# Designing a minibinder against ribosomal protein uS8

The target was the bacterial small ribosomal subunit protein uS8.

Target sequence: MAMTDTIADMLTRIRNASKAQLPVVDIPASNLKREIARVLQEKGFIKKFVVVDDGKQGVLKILLRYTKGASAIQGIQRVSTPGLRHYVDVAKLPRVRNGLGYAIISTSKGVMTDHEAREQKVGGEVLAKVW

Starting binder sequence: SEEEEIEEEIEKYKQFLADLREFLRLLKEHNRENPDPQIEKAIREIRRQIRKMKRRIRAKEEELAALQ

Computed backbone of the complex, before any changes:
């Protein structure tokens, strides 16, 4: 994966940190990564995030959530990539794990889950799936 | 207005400060259960960020007060 897919890099760092049972993961910050972290926090996949100043673009610090030793993130998968974009209208919004997981969608109304996108009747770019 | 812009900026900083304080609380909770040098380093960094933000808020509040 080329470094031009910085979202894929974020998800890989989260996945690796979760497998290693690390409490905190640091990721170079961006607006889109912050919005993804917000969705993960709101849906209970991470405990908390903050963006701290490092004299550059900032560092997105994520405190991972574990319950009885198991990561709250069972899986996290990149969907749309620079090499193959994945856009859907509202009728084709994906469903993850029969509604037990989420797709993270970039829409004209912001970054949100497939559940929220369906409710707001917007489609968009499917960035990732998490369960 | 200039006063309204400053007030909005202060509110943003206070929200960020609240986020930093909550993150610090969670880090300290984790560190009590499972002491870890990585967490200790993160605690020091977050404390530094909190001090910076408190200074920024204080400076902006003084700026607002000067406008009466």
């Amino acid at each position: 994966m080329a470094m031009t897919d910085t979202i894929a890099d974020m998800l890989t760092r989260i996945r690796n940190a979760s497998k290693a049972q690390l409490p905190v993961v640091d990721i170079p910050a961006s607006n889109l990564k912050r919005e993804i972290a917000r969705v993960l926090q709101e849906k209970g996949f991470i405990k908390k995030f903050v963006v701290v100043d490092d004299g550059k673009q900032g560092v997105l610090k994520i405190l991972l959530r574990y319950t009885k030793g198991a990561s709250a993130i069972q899986g996290i998968q990149r969907v749309s990539t620079p090499g193959l974009r994945h856009y859907v209208d509202v009728a084709k919004l994906p469903r993850v794990r029969n509604g037990l997981g989420y797709a993270i969608i970039s829409t004209s109304k912001g970054v949100m889950t497939d559940h929220e996108a369906r409710e707001q009747k917007v489609g968009g770019e499917v960035l990732a799936k998490v369960w | 207005s200039e006063e309204e812009e400053i007030e909005e900026e202060i509110e943003k900083y206070k929200q960020f400060l609240a986020d930093l304080r909550e993150f610090l609380r969670l880090l300290k909770e984790h560190n009590r259960e499972n002491p870890d040098p990585q967490i200790e380093k993160a605690i020091r960094e977050i404390r530094r960020q909190i001090r910076k933000m408190k200074r920024r808020i204080r400076a902006k509040e003084e700026e607002l007060a000067a406008l009466q």

Every structure and every verdict on binding here came from prediction, with no experimental measurement.

Mutant 1. F16M, in the binder's first helix, outperformed the starting design in silico. F16 had rested against V51 on a target strand, whereas the more flexible methionine made no lasting contact with the target. The aromatic ring was evidently dispensable, although the contacts did not explain the gain. This mutant became the running best.

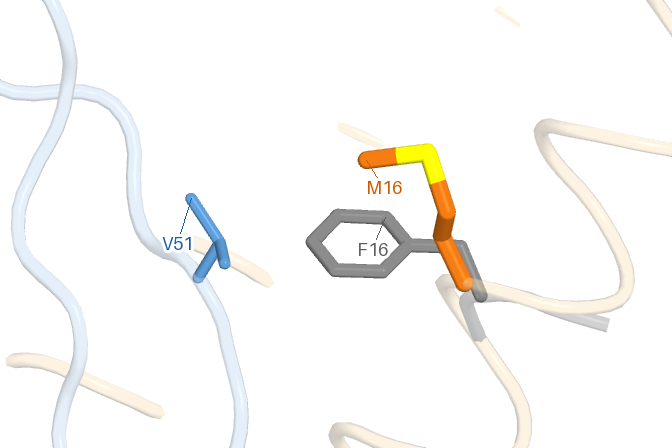
F16M near target V51, with the old side chain in gray, the new one in orange and target residues in blue. The close-ups each come from a single predicted structure, whose polar contacts are dashed; the discussion ignores those that don't recur across predictions.

Mutant 2. D19T, also in the first helix, underperformed the running best in silico. The aspartate had lain against target K48 and formed a salt bridge with it. Neutral threonine only grazed K48, F49 and V50, and binder F23 lost contact with target I62. Losing the charge pair was the likely cost, and D19 stayed.

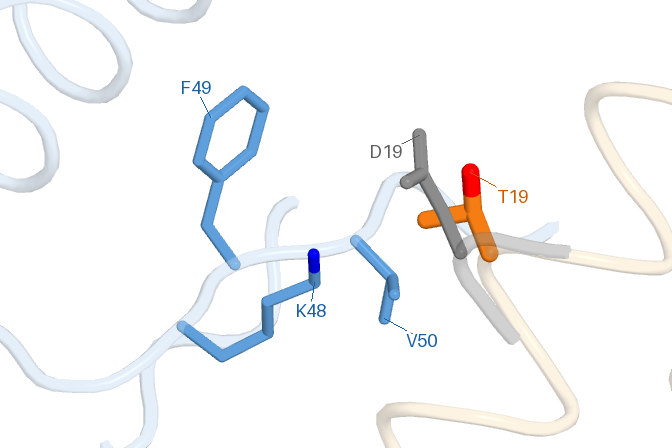
D19T with target K48, F49 and V50.

Mutant 3. H30Y, late in the first helix, matched the running best in silico. Histidine and tyrosine both sat against P23 in a target loop. Either flat ring can cover a proline, which may explain the tie. The mutation was not adopted.

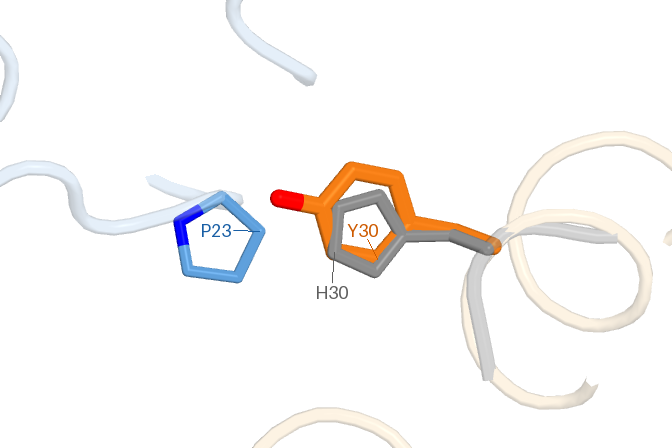
H30Y beside target P23.

Mutant 4. L26N/E45Q/Q49I/R56H underperformed in silico by a wide margin. In the first helix, N26 kept leucine's contact with target K48 but lost hydrophobic L63. In the second, Q45 only brushed target K61, I49 kept V52 but could not hydrogen-bond to the D53 backbone, and H56 gave up the salt bridge to D53. Binder D19 and K52 lost their salt bridges too, though E22 gained one with K48. The damage was too widespread to pin on one mutation, and all were discarded.

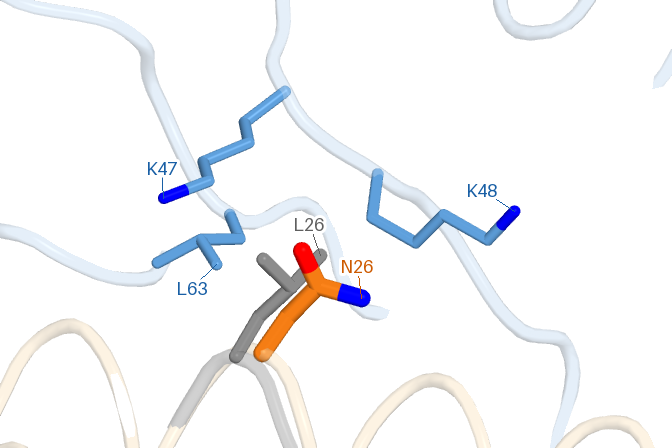
L26N with target K47, K48 and L63.

Mutant 5. With Q49A, in the second helix, the binder ran level with the running best in silico. Glutamine had covered target V52 and hydrogen-bonded to the D53 backbone, while alanine scarcely reached V52. Binder Q38 also lost its contacts with target P23 and V24. The tie suggested that neither glutamine's interactions were essential, and the running best stood.

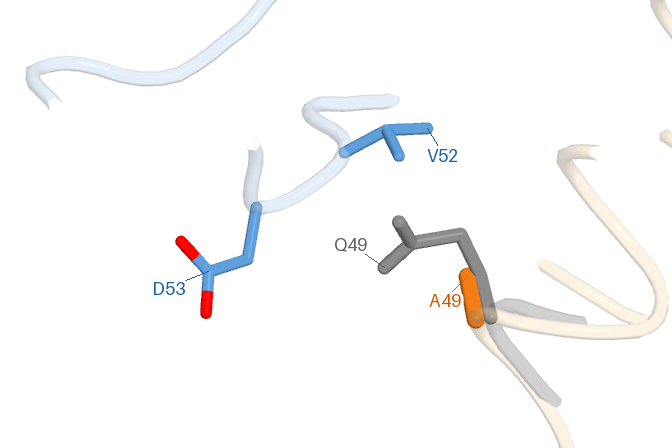
Q49A with target V52 and D53.

Mutant 6. I46Y, in the second helix, heavily underperformed in silico. Isoleucine had sat just within reach of target V50, V52 and K61. Tyrosine pressed against K61, and binder F23 gained target V24, but binder E45 lost its packing against K61 and Q38 came away from the target's P23 and V24. The larger ring probably crowded its neighbors out of position, and I46 was retained.

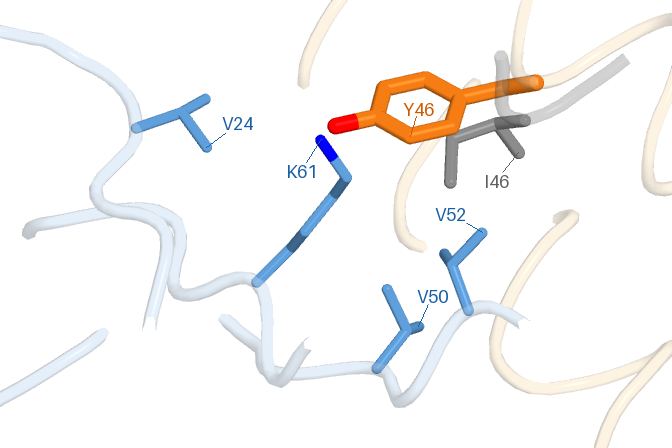
I46Y among target V24, V50, V52 and K61.

Mutant 7. E22W, in the first helix, underperformed in silico. Tryptophan lay against target K48 as glutamate had, and binder F23 lost target I62. A negative charge may suit the lysine's surroundings better than a bulky ring, though the contacts changed too little to be sure. E22 stayed.

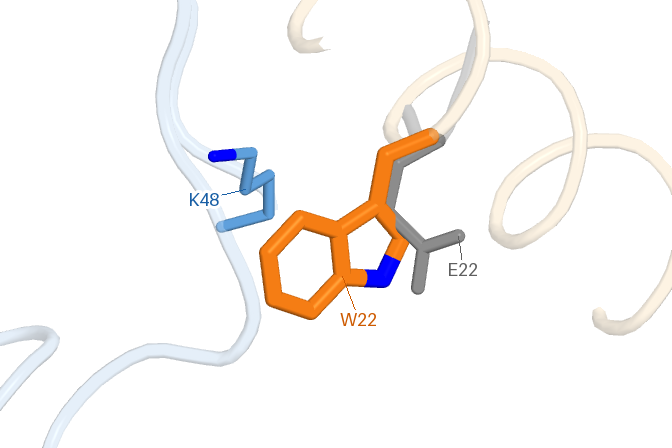
E22W beside target K48.

Mutant 8. The combination L20F/F23L/H30N/Q49M underperformed the running best in silico. In the first helix, F20 extended from target V50 to V52, but L23 kept only K48, V50 and L63, giving up F49, K61 and I62. N30 left target P23, and M49 stayed on V52 without glutamine's hydrogen bond. Removing the rings at 23 and 30 may have outweighed any benefit at 20, and the set was dropped.

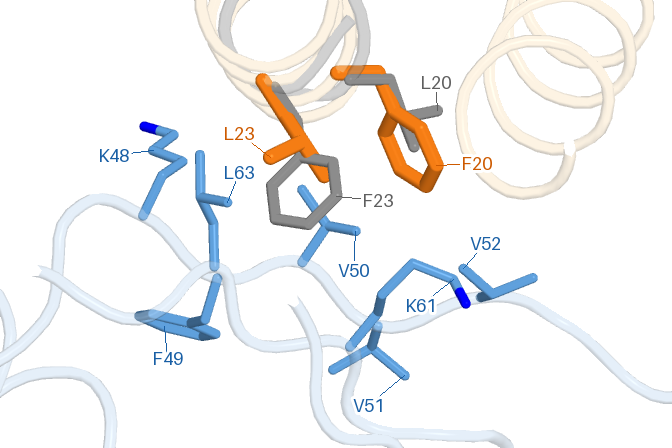
F23L and L20F over target K48, F49, V50, V51, V52, K61 and L63.

Mutant 9. D36R, in the loop between the binder's helices, made no appreciable difference in silico. Aspartate had skimmed target P23, and arginine skimmed both Q21 and P23. That a charge reversal mattered so little suggested a peripheral position. It was not carried forward.

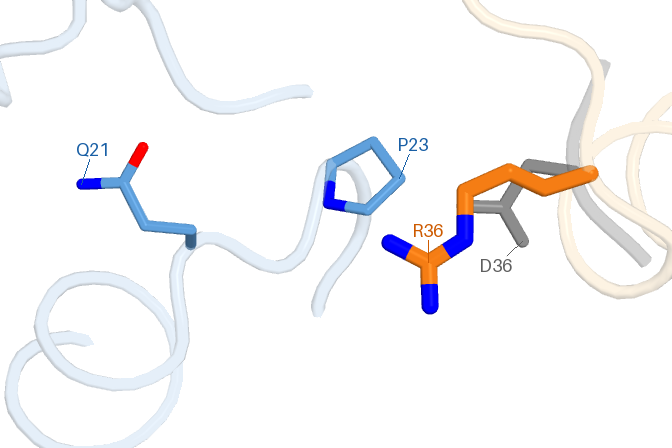
D36R near target Q21 and P23.

Mutant 10. D19R/L27Y/Q38M/R56M severely underperformed in silico. No reliable binding arrangement was predicted, so only the old contacts offered clues. R19 put a positive charge where aspartate had paired with target K48, and Y27 added bulk near target V24 and L63. Methionine side chains could replace neither Q38's hydrogen bond to the V24 backbone nor R56's salt bridge to D53. Any of these could have contributed, and none was kept.

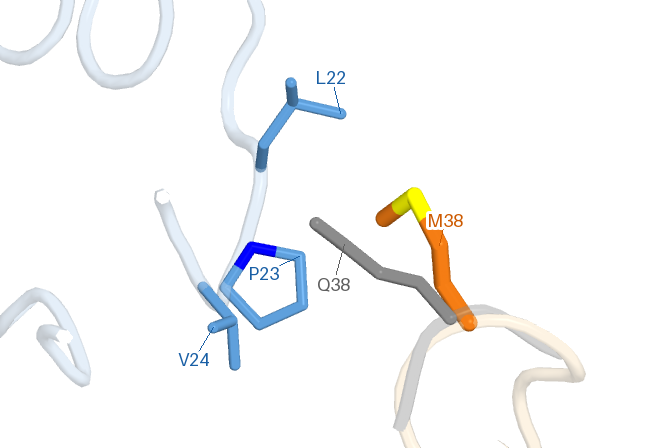
Q38M, laid onto the earlier design's pose, with target L22, P23 and V24.

Mutant 11. R56K, in the second helix, performed on a par with the running best in silico. Arginine's salt bridge to target D53 gave way to a glancing contact from lysine. That particular bridge seemed to matter little, at least while the positive charge remained. R56 was left in place.

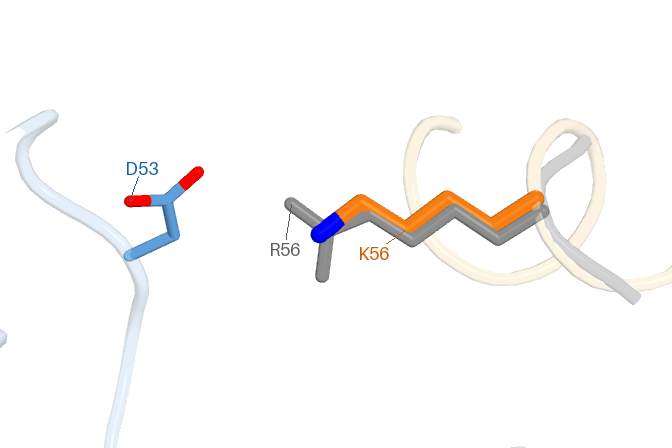
R56K near target D53.

Mutant 12. L20Y/Q38W/E45D/K52N underperformed in silico. Y20 covered target V50 and V52 and hydrogen-bonded to the V51 backbone, and D45 formed a salt bridge with target K61. Against this, W38 made only slight contact with target P23 and V24, and N52 lost lysine's salt bridge to D53. The losses may have masked useful changes, but their effects could not be separated, and the set was rejected.

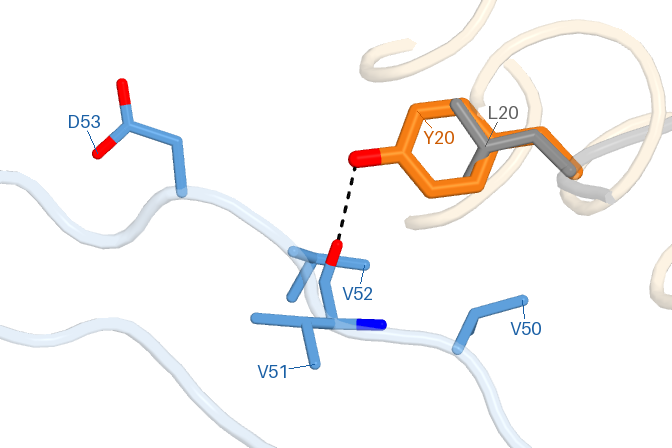
L20Y with target V50, V51, V52 and D53.

Mutant 13. L20A/L26M/L27N/Q49N fell well short, greatly underperforming in silico. M26 and N49 preserved their predecessors' contacts, but A20 hardly reached target V50, and N27 placed a polar amide near hydrophobic V24 and L63. Binder D19 also stopped packing against target K48, and F23 lost I62. Thinning the first helix's hydrophobic face was a plausible cause, and the running best was unchanged.

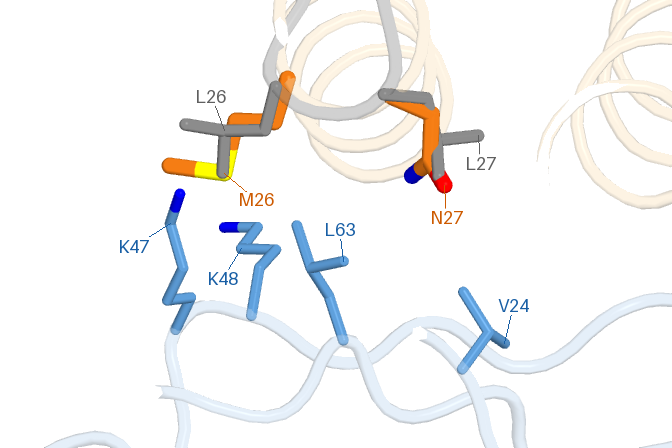
L26M and L27N with target V24, K47, K48 and L63.

Mutant 14. On its own, L20V underperformed in silico. Leucine had been seated on target V50, which the shorter valine only grazed. Binder D19 lost its packing against K48, and E45 moved near the like-charged target D26. Hydrophobicity alone was apparently not enough at position 20, where the side chain also needed reach. L20 remained.

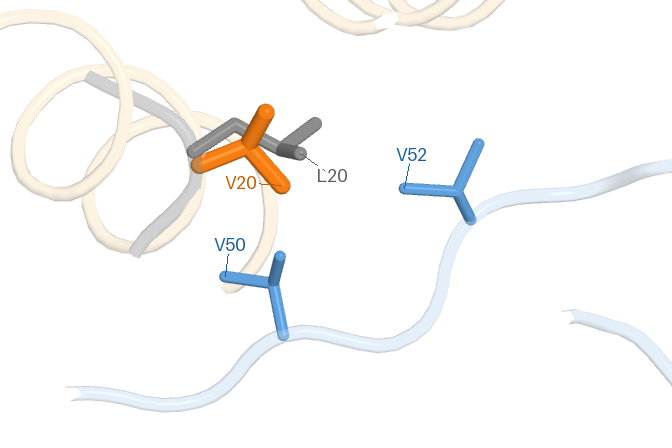
L20V with target V50 and V52.

Mutant 15. D19G/F23L/Q38E/Q49D underperformed drastically in silico. The mutant could not be placed on the target with confidence. It had lost the D19 salt bridge to target K48 and the F23 ring that spanned the target's strands, and it had gained a helix-weakening glycine. The new acids at 38 and 49 might also have been repelled by target D26 and D53. No single cause could be identified, and the mutations were abandoned.

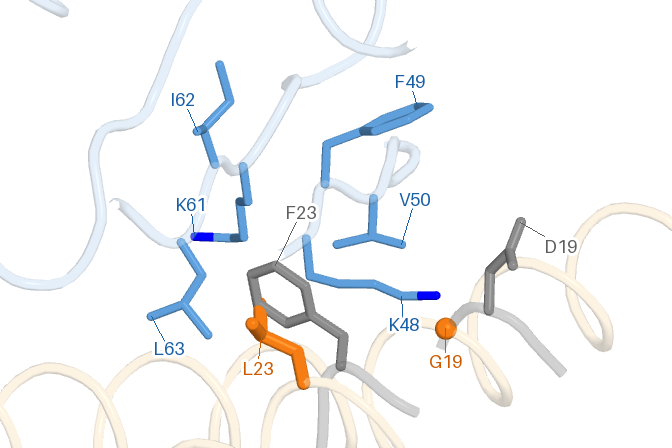
F23L and D19G with target K48, F49, V50, K61, I62 and L63.

Mutant 16. L20W/F23Y/H30Y/Q49Y outperformed the running best in silico. W20 spread from target V50 onto V52 and hydrogen-bonded to the V51 backbone, as an indole NH can at an exposed strand edge. Y23 held K48, V50 and K61 but released F49, I62 and L63. Y30 stayed on P23, and Y49 covered V52 without the old hydrogen bond. Nearby, binder L26 shifted from target L63 to K47, L27 settled onto L63, and Q38 lost its hydrogen bond.

Broad rings plausibly suited this surface of valines and long lysine side chains. Still, no mutation could take the credit alone: H30Y had been neutral by itself, and Y20 had made contacts like W20's in the unsuccessful mutant 12. The whole set joined F16M in the new running best.

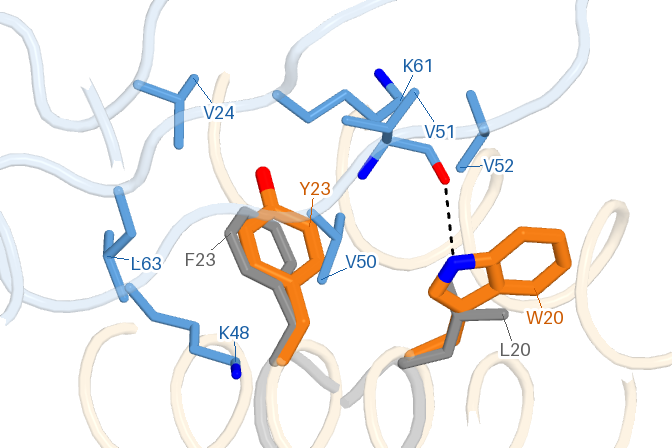
F23Y and L20W with target V24, K48, V50, V51, V52, K61 and L63.

Mutant 17. A42L, in the second helix, underperformed the new running best in silico. Alanine had made no steady contact, whereas leucine reached target V24 and K61. Binder D19, Y23 and L26 regained earlier packing, but W20 lost target V52, L26 lost K47 and L27 lost L63. The added bulk seemed to disturb the fit of the first helix, so A42 was kept.

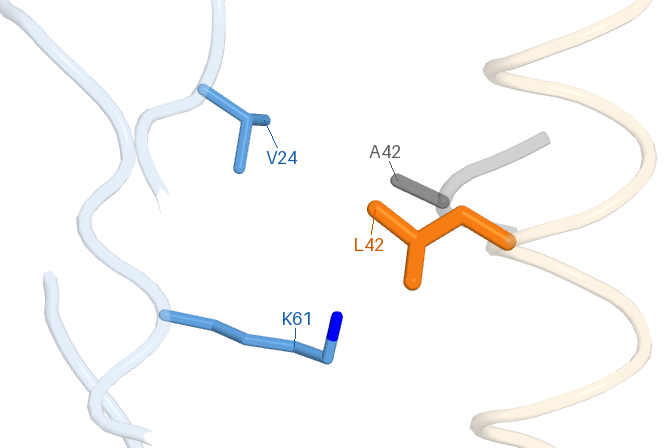
A42L with target V24 and K61.

Mutant 18. For D19E/E22I/Y23G/D36N, the result was marked underperformance in silico. The prediction gave no trustworthy pose. Y23G stripped away the ring lying on target K48, V50 and K61, making it the leading suspect. However, E19 also lengthened the acid paired with K48, I22 removed a charge beside that lysine, and N36 altered a contact with target P23. None was carried forward.

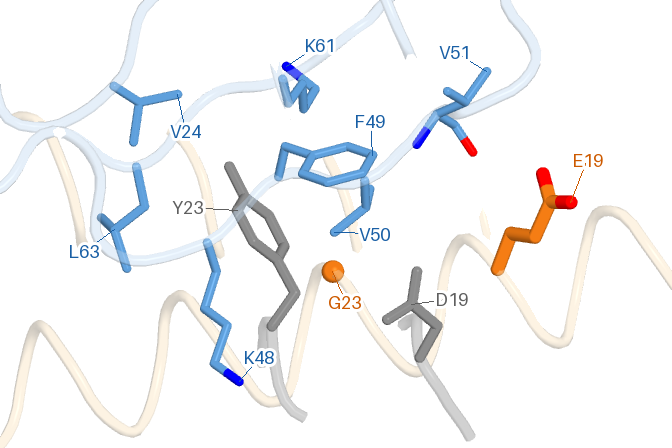
Y23G and D19E with target V24, K48, F49, V50, V51, K61 and L63.

Mutant 19. D19T, now on the aromatic-rich running best, underperformed in silico by a large margin. Aspartate had formed a salt bridge with target K48 and rested on V50, while threonine held no stable contact at all. The penalty was larger than in mutant 2, suggesting that the added rings had not made the charge pair dispensable. D19 stayed.

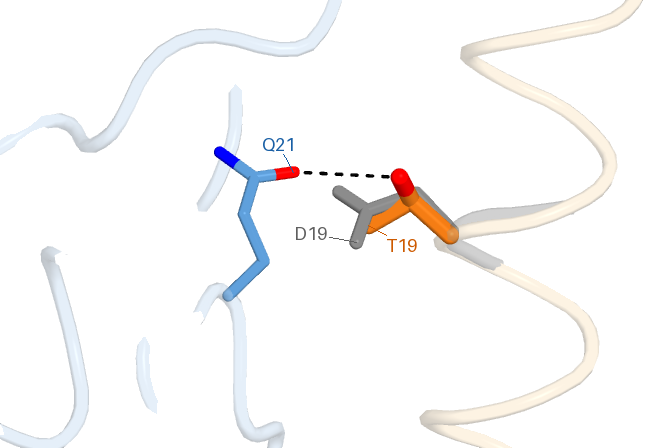
D19T, with the old binder laid onto the new pose, and target Q21.

The best design overall was mutant 16, carrying F16M/L20W/F23Y/H30Y/Q49Y relative to the start. It far outperformed the starting design in silico, and its interface was predicted with confidence.

Final binder sequence: SEEEEIEEEIEKYKQMLADWREYLRLLKEYNRENPDPQIEKAIREIRRYIRKMKRRIRAKEEELAALQ

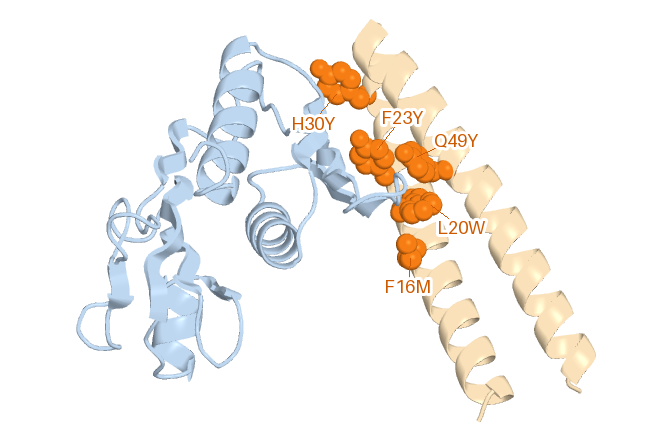
The final complex, with the target in pale blue, the binder in pale orange and side chains that differ from the start as orange spheres.

For this target, the predictions favored a binder whose first helix carried the core of the interface: aspartate at 19 paired with target K48, a long hydrophobic side chain at 20 on V50, and an aromatic ring at 23 across K48, V50 and K61. The best design used tryptophan and tyrosine at 20 and 23, though the evidence for these, and for a ring at 23 at all, came from combined mutations. Around this core, glutamate was preferred to tryptophan at 22, and methionine to phenylalanine at 16. Leucines at 26 and 27 covered target K47, K48 and L63.

Further out, binder Y30, D36, Q38 and I39 surrounded target P23, Y49 covered V52, and E45 and R56 paired with K61 and D53. Positions 30, 36, 49 and 56 each tolerated the single mutation tried there. The predictions argued against removing the acid at 19, shortening the side chain at 20, or adding bulk at 42 and 46, where new contacts came at the expense of existing ones.